Engineer: The target is a bacterial DUF6958 family protein: MKHETVKVQCSTPTPGKKPTRILKWKYESISAAIIKILSARANSGVRFSELSGLVENLIGDEVMKELGSASWYTTTVKLDLEAKGIVQRVPGSSPQVIKLSDKASRGPQRAI

The starting minibinder is: MEEDEVDEETQSRLFEAMERFLRRVIAETAGEGSREARAAIRAVFDRFVERYYRRYGEDEEDIKEYFLELLE

Structure prediction before any mutation:
């Protein structure tokens, strides 16, 4: 049965860079997991380095078998969500902390 | 070479390989000189990122930051 060979493009916040293409079902699984995790953390967010482990736990063993490792997919999809204004870095965080965008108040990050 | 796309599975494997490499080096260089060990590993890591992720531009810094946090 053939129904999930479609790929989607993942952009980055930097304009003019070539997007990465991944299978749509992988994008949907990872992006839904990221959004669910960040929704549970509200404004406190999640450390970027912790995000892939949380994604792995959420998407389960069968999906993980197909992915091998969630780290690259989580990074790739996170960058696309930032490009779309859905996810943002907590301003000033180091190490990087990621949260859902608060674009309703100010829009995306100032310039750049 | 410039328009060729490394497929997603290859990119994921390379990312995982670097992650495993860094974790192993960190485990072997813990303790005194950890700052110096991170600097030496940084050079290897920067070349990896440049070779495989340079098209991300500013987002190279996010990738670098991910791996730098492992070093802490």
């Amino acid at each position: 049965m053939k129904h999930e060979t479609v790929k989607v493009q993942c952009s980055t916040p930097t304009p003019g860079k070539k997007p990465t293409r991944i299978l749509k079902w992988k994008y949907e699984s990872i992006s839904a997991a990221i959004i669910k995790i960040l929704s549970a953390r509200a404004n406190s967010g999640v450390r970027f380095s912790e995000l892939s482990g949380l994604v792995e736990n959420l998407i389960g063993d069968e999906v993980m078998k197909e992915l091998g490792s969630a780290s690259w997919y989580t990074t790739t999809v996170k960058l696309d969500l930032e490009a779309k204004g859905i996810v943002q870095r907590v301003p000033g965080s180091s190490p990087q902390v990621i949260k859902l965008s608060d674009k309703a108040s100010r829009g995306p990050q100032r310039a750049i | 070479m410039e328009e060729d796309e490394v497929d997603e599975e290859t990119q994921s494997r390379l990312f995982e390989a670097m992650e495993r490499f860094l974790r192993r080096v960190i485990a072997e260089t813990a303790g005194e000189g950890s700052r110096e060990a991170r600097a030496a590993i940084r050079a290897v890591f920067d070349r990896f990122v440049e070779r495989y992720y340079r098209r991300y531009g500013e987002d190279e810094e996010d990738i670098k930051e991910y791996f730098l946090e492992l070093l802490e």

Analyst: All structures and binding effects here are computed predictions, not laboratory measurements.

Engineer: Up, down or flat: binding after the binder mutations Gln11→Asn, Asp62→Val and Glu69→Asp?

Analyst: Up, in the prediction, making this mutant the reference. Asp62 paired with the target's Lys78 but sat near its like-charged Glu82. In a shifted pose, Val62 packs against the target's Trp72, Thr75 and Thr76, which plausibly suit a nonpolar neighbour. Asp69 trades hydrogen bonds with target Ser49 for one to the Gln96 backbone, while Asn11 still touches Trp72. No single mutation can be credited.

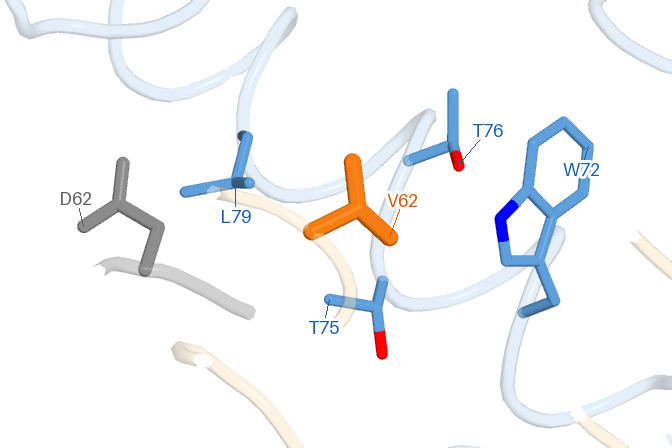
Asp62→Val near Trp72, Thr75, Thr76 and Leu79, with the old side chain gray, the new orange and target residues blue. Dashes in these pictures mark polar contacts in a single prediction; only those that persist from model to model count as bonds in the text.

Engineer: Is the Glu16→Ala, Glu72→Gln mutant worth pursuing?

Analyst: Yes, it is predicted to bind better and becomes the reference. The binder's Glu72 only grazed the target's Ser94–Pro95 loop; neutral Gln72 hydrogen-bonds to Ser94 and rests on Pro95. Ala16 keeps the contact with target Ser69.

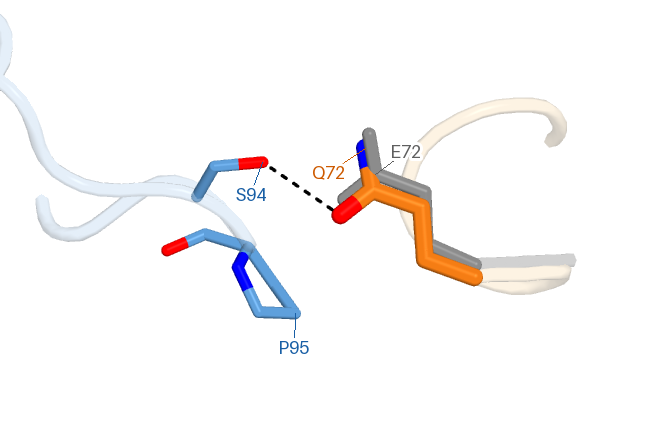
Glu72→Gln beside the target's Ser94 and Pro95.

Engineer: Does binding survive Glu8→Trp, Asn11→Met, Glu65→Trp and Asp69→Leu intact?

Analyst: No, predicted binding weakens sharply, with no reliable pose. Glu8 and Glu65 formed salt bridges with the target's Lys26 and Lys78, and Asp69 bonded to its backbone. The hydrophobic replacements cannot reproduce that chemistry.

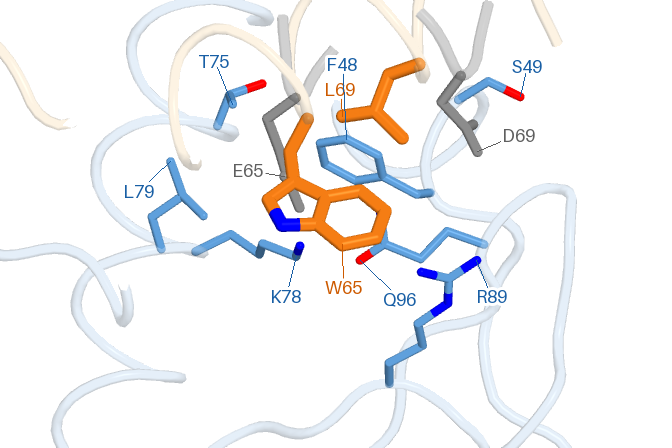
Glu65→Trp and Asp69→Leu, overlaid on the earlier pose near target Phe48, Lys78 and Gln96.

Engineer: Which way does binding go after Glu5→Asp, Glu19→Gln and Tyr53→Ala?

Analyst: Far down, and the model finds no convincing placement. Glu19, in the first helix, hydrogen-bonded to target Ser71; the other two hardly reached the target. Glutamine may be a weaker partner, or losing Tyr53 may unsettle the second helix.

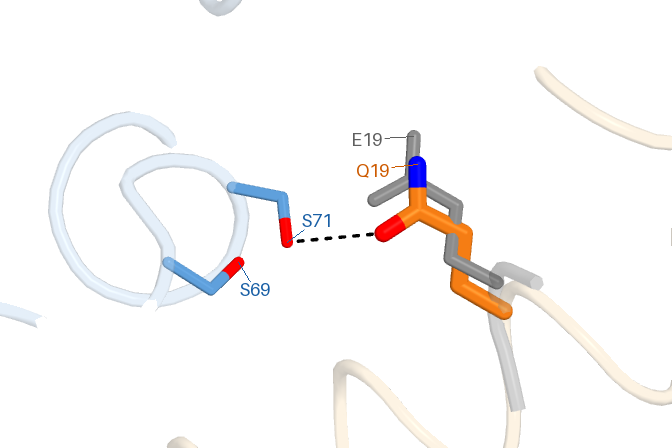
Glu19→Gln near the target's Ser69 and Ser71.

Engineer: Is Ser12→Ala with Asp59→Asn and Glu65→Asp worth pursuing?

Analyst: Yes, modelled binding improves, so all three carry forward. Shorter Asp65 keeps the salt bridge to target Lys78 and sits farther from Glu82, perhaps easing repulsion. Asn59, previously almost uninvolved, meets target Lys17, which also pairs with the binder's Glu60. Ala12 gives up hydrogen bonds to the target backbone but stays against Trp72.

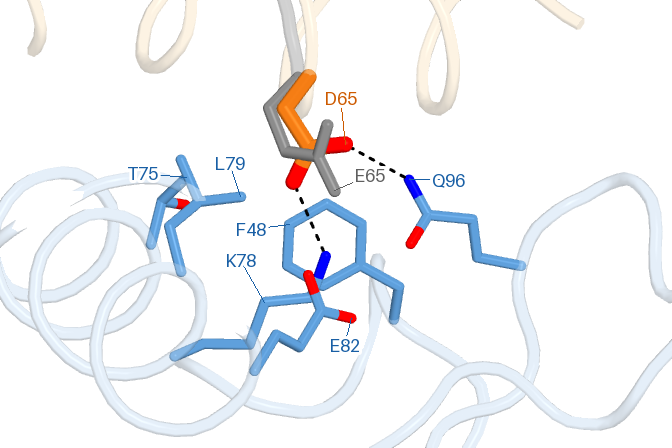
Glu65→Asp among the target's Phe48, Lys78, Glu82 and Gln96.

Engineer: Does binding survive Glu3→His and Glu5→Gln?

Analyst: Yes, essentially intact in the prediction, and the reference stays. Position 3 makes no lasting contact either way. Gln5 loses a salt bridge to target Arg21, but the binder's Asp4 takes it over, possibly compensating.

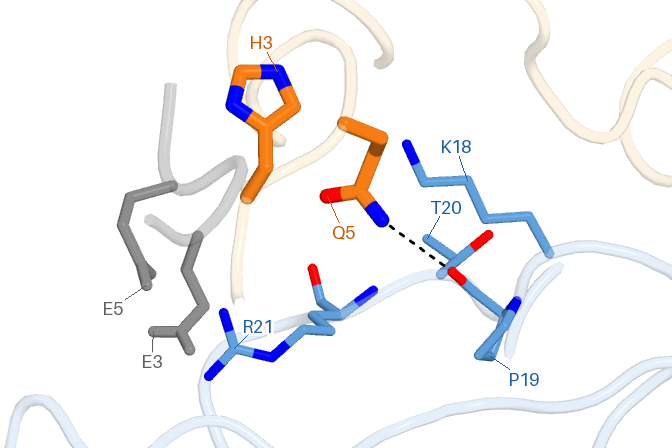
Glu3→His and Glu5→Gln near the target's Lys18 and Arg21.

Engineer: Up, down or flat after Phe15→His, Glu61→Leu and Asp69→Met?

Analyst: Steeply down in the model, without a dependable pose. Phe15 lay against the target's Ser71 and Trp72, and histidine is smaller and more polar. Leu61 cannot keep Glu61's hydrogen bonds to target Thr12 and Thr14, and Met69 removes the carboxylate beside Gln96.

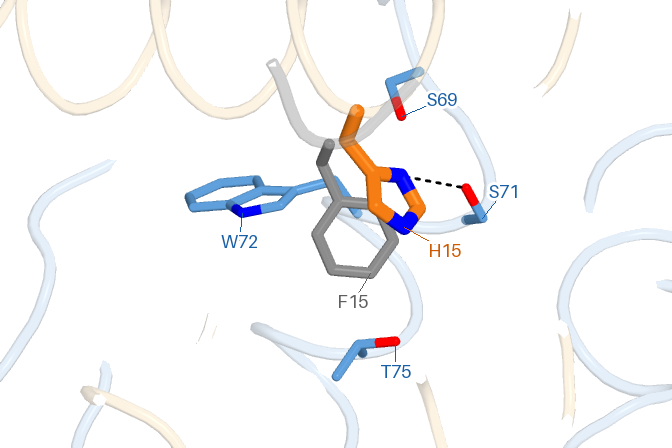
Phe15→His beside the target's Ser71 and Trp72.

Engineer: Is Glu8→Ala with Ala12→Val and Tyr66→Phe worth pursuing?

Analyst: Not for binding, which is predicted to be about unchanged; the reference stands. Ala8 abandons Glu8's links to the target's Leu23, Lys26 and Tyr73. Val12 extends beyond Trp72 to Gly68, Ser69 and Tyr73, which may offset that. Phe66 keeps tyrosine's packing on target Phe48, Ser71 and Thr75, suggesting the hydroxyl is dispensable.

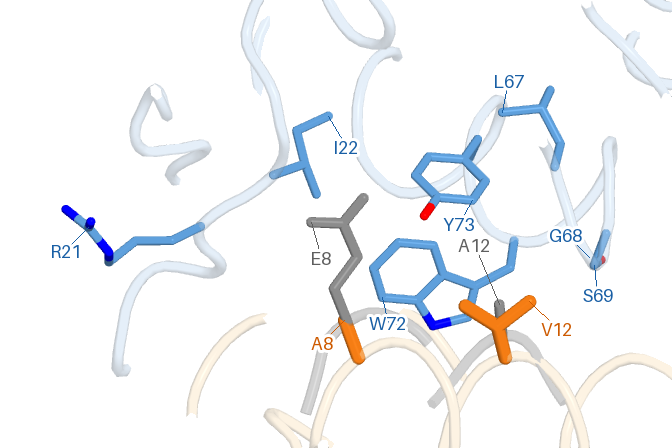
Ala12→Val and Glu8→Ala near the target's Ile22, Gly68, Trp72 and Tyr73.

Engineer: Does binding come through Glu8→Tyr, Ala16→Ile and Gln72→His intact?

Analyst: No, computed binding weakens. Tyr8 retains only the contact with target Trp72, which the binder's Asn11 and Ala12 lose. His72 drops the bond to target Ser94. Ile16 packs more closely on target Gly68 and Ser69, apparently without making up the difference.

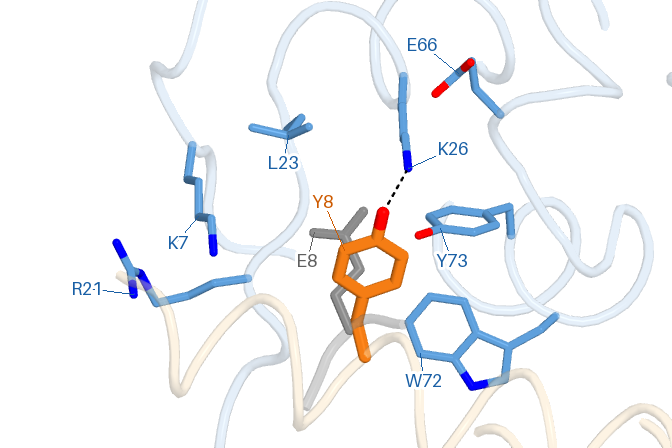
Glu8→Tyr near the target's Lys26, Trp72 and Tyr73.

Engineer: Where does binding go with Phe15→Val, Glu19→Ala and Glu60→Trp?

Analyst: Far down by prediction, with no trustworthy pose. Valine offers target Trp72 much less surface than the ring did, alanine cannot bond to Ser71, and tryptophan cannot form Glu60's salt bridge with Lys17.

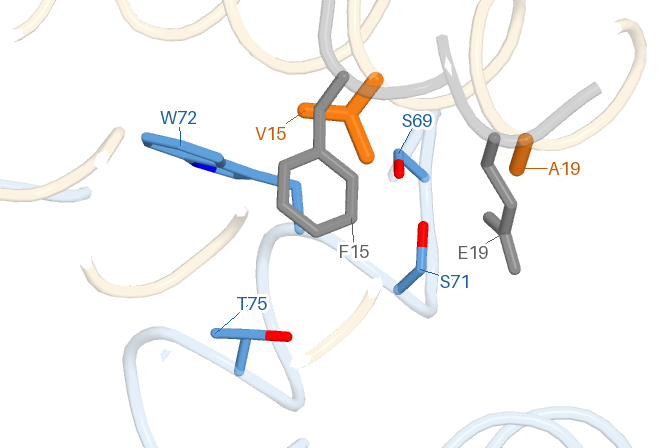
Phe15→Val and Glu19→Ala near the target's Ser71 and Trp72.

Engineer: Is the Asn11→Asp, Phe15→Met mutant worth pursuing?

Analyst: No, it is expected to bind far worse, and its placement is uncertain. Both original residues touched target Trp72. Aspartate introduces a charge there, while methionine is hydrophobic but lacks a flat ring; either could hurt.

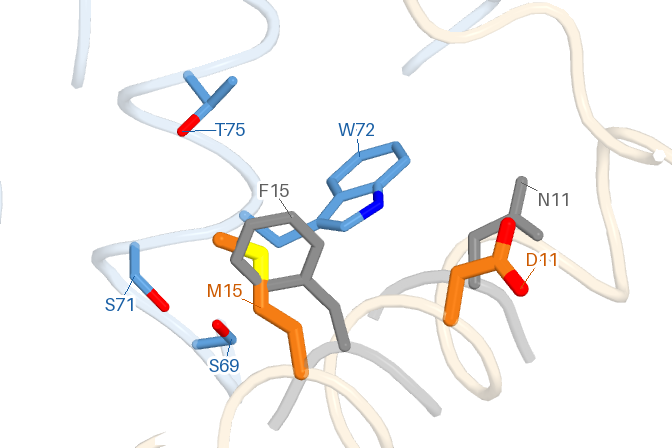
Phe15→Met and Asn11→Asp near the target's Trp72.

Engineer: Does binding survive Phe15→Leu, Ala16→Gly and Leu70→Tyr?

Analyst: No, it falls heavily in the model, leaving no clear pose. Ala16 and Leu70 had little or no target contact, though glycine can loosen a helix. Phe15 is again replaced, suggesting that target Trp72 favors its ring over other hydrophobic shapes.

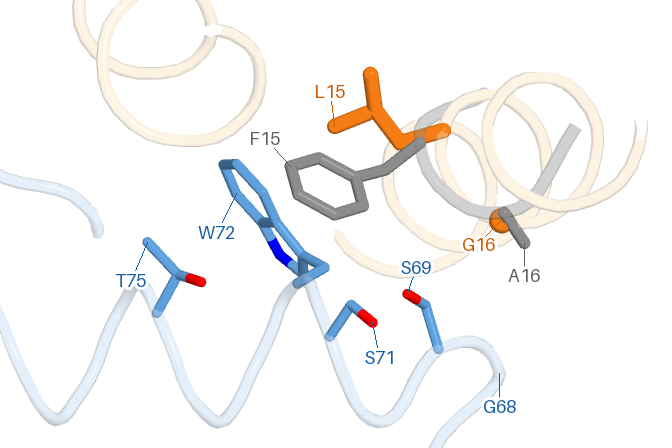
Phe15→Leu and Ala16→Gly near the target's Gly68, Ser71 and Trp72.

Engineer: Up, down or flat with Ile63→Phe, Asp65→Glu and Leu68→Phe?

Analyst: Predicted flat, so the reference holds. Glu65 adds a salt bridge to target Arg89 but approaches Glu82, and the effects may cancel. Phe63 just brushes target Trp72, and position 68 stays out of contact.

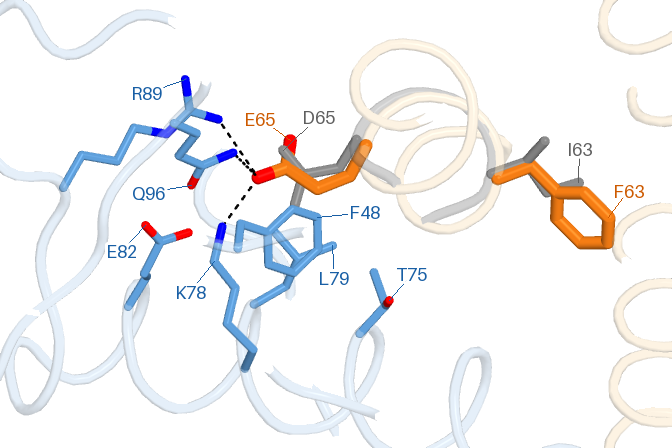
Asp65→Glu and Ile63→Phe, with the target's Lys78, Glu82 and Arg89.

Engineer: Is Arg23→Asn with Val62→Met and Asp69→Ile worth pursuing?

Analyst: No, predicted binding is far worse, with no credible pose. Arg23 only skimmed target Ser49. Val62 sat against the target's Thr75, Thr76 and Leu79, where longer methionine may not fit, and Ile69 removes the carboxylate by Gln96.

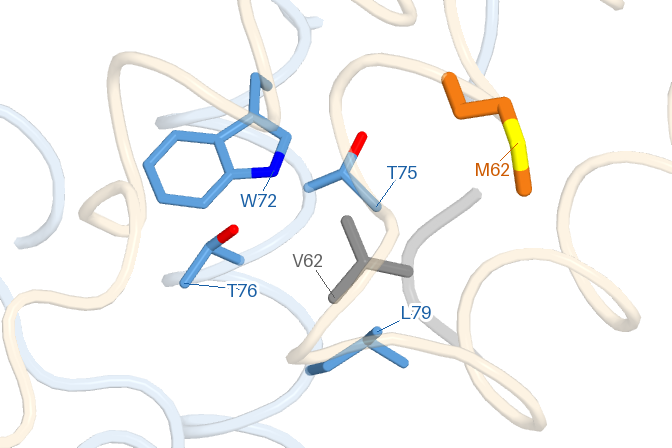
Val62→Met, overlaid on the earlier pose near target Thr75, Thr76 and Leu79.

Engineer: Does binding survive Glu2→Ser, Val49→Ile and Ile63→Phe?

Analyst: Yes, and it improves in the model, giving a new reference. These positions had no stable target contacts and gain little: Ser2 grazes target Lys7, and Phe63 grazes Trp72. The binder's Asp4 now engages target Lys7 and Arg21, so the benefit may be indirect.

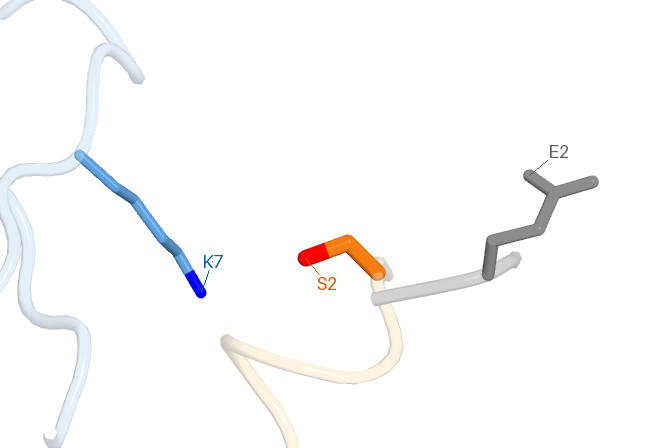
Glu2→Ser near the target's Lys7.

Engineer: Up, down or flat after Val6→Ile, Ala17→Glu, Ala43→Glu and Phe48→Glu?

Analyst: Up, by prediction, and these are kept. None contacts the target before or after, so direct contacts don't explain it. Elsewhere, Asp4 lets go, while the binder's Glu5 pairs with target Lys18 and Asn59 meets Thr12 and Lys17.

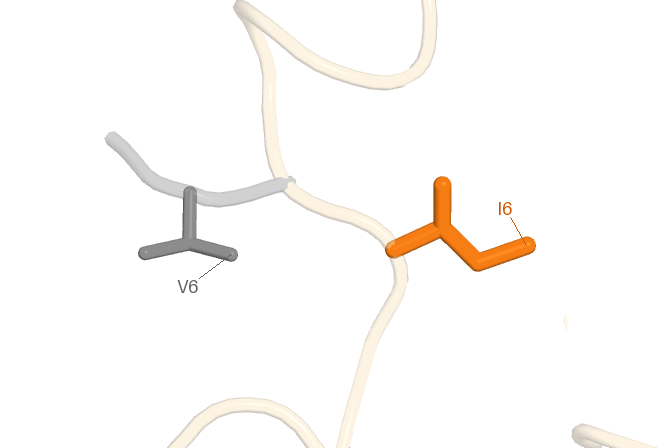
Val6→Ile, with no target residue close enough to draw.

Engineer: Which design is best overall?

Analyst: That last mutant, with a confidently modelled interface and far better predicted binding than the start: MSEDEIDEETNARLFAEMERFLRRVIAETAGEGSREARAAIREVFDREIERYYRRYGENEEVFKDYFLDLLQ

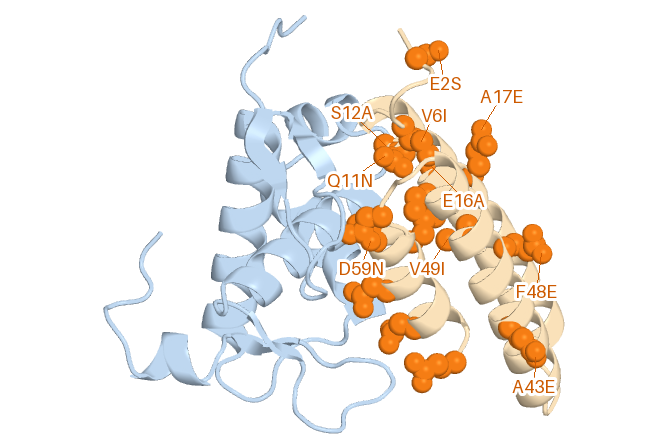
The final complex, with the target pale blue, the binder pale orange and changed side chains as orange spheres.

Engineer: What does this target want from a binder?

Analyst: The predictions favor nonpolar packing along the target's Ser71–Leu79 helix: Phe15 against Trp72, compact Val62, and an aromatic ring at binder position 66. Around that, they favor polar partners: Glu19 for target Ser71, Glu60 for Lys17, Glu61 for Thr12 and Thr14, either acid at 65 for Lys78, Asp69 for Gln96, and Gln72 for Ser94. Glu8 pairs with target Lys26, though alanine is tolerated in a mutant that also has Val12.

They argue against replacing Phe15 or Glu19, and against large aromatics at 8 or hydrophobic residues at 69. These mutations always come in groups, so each preference is an inference.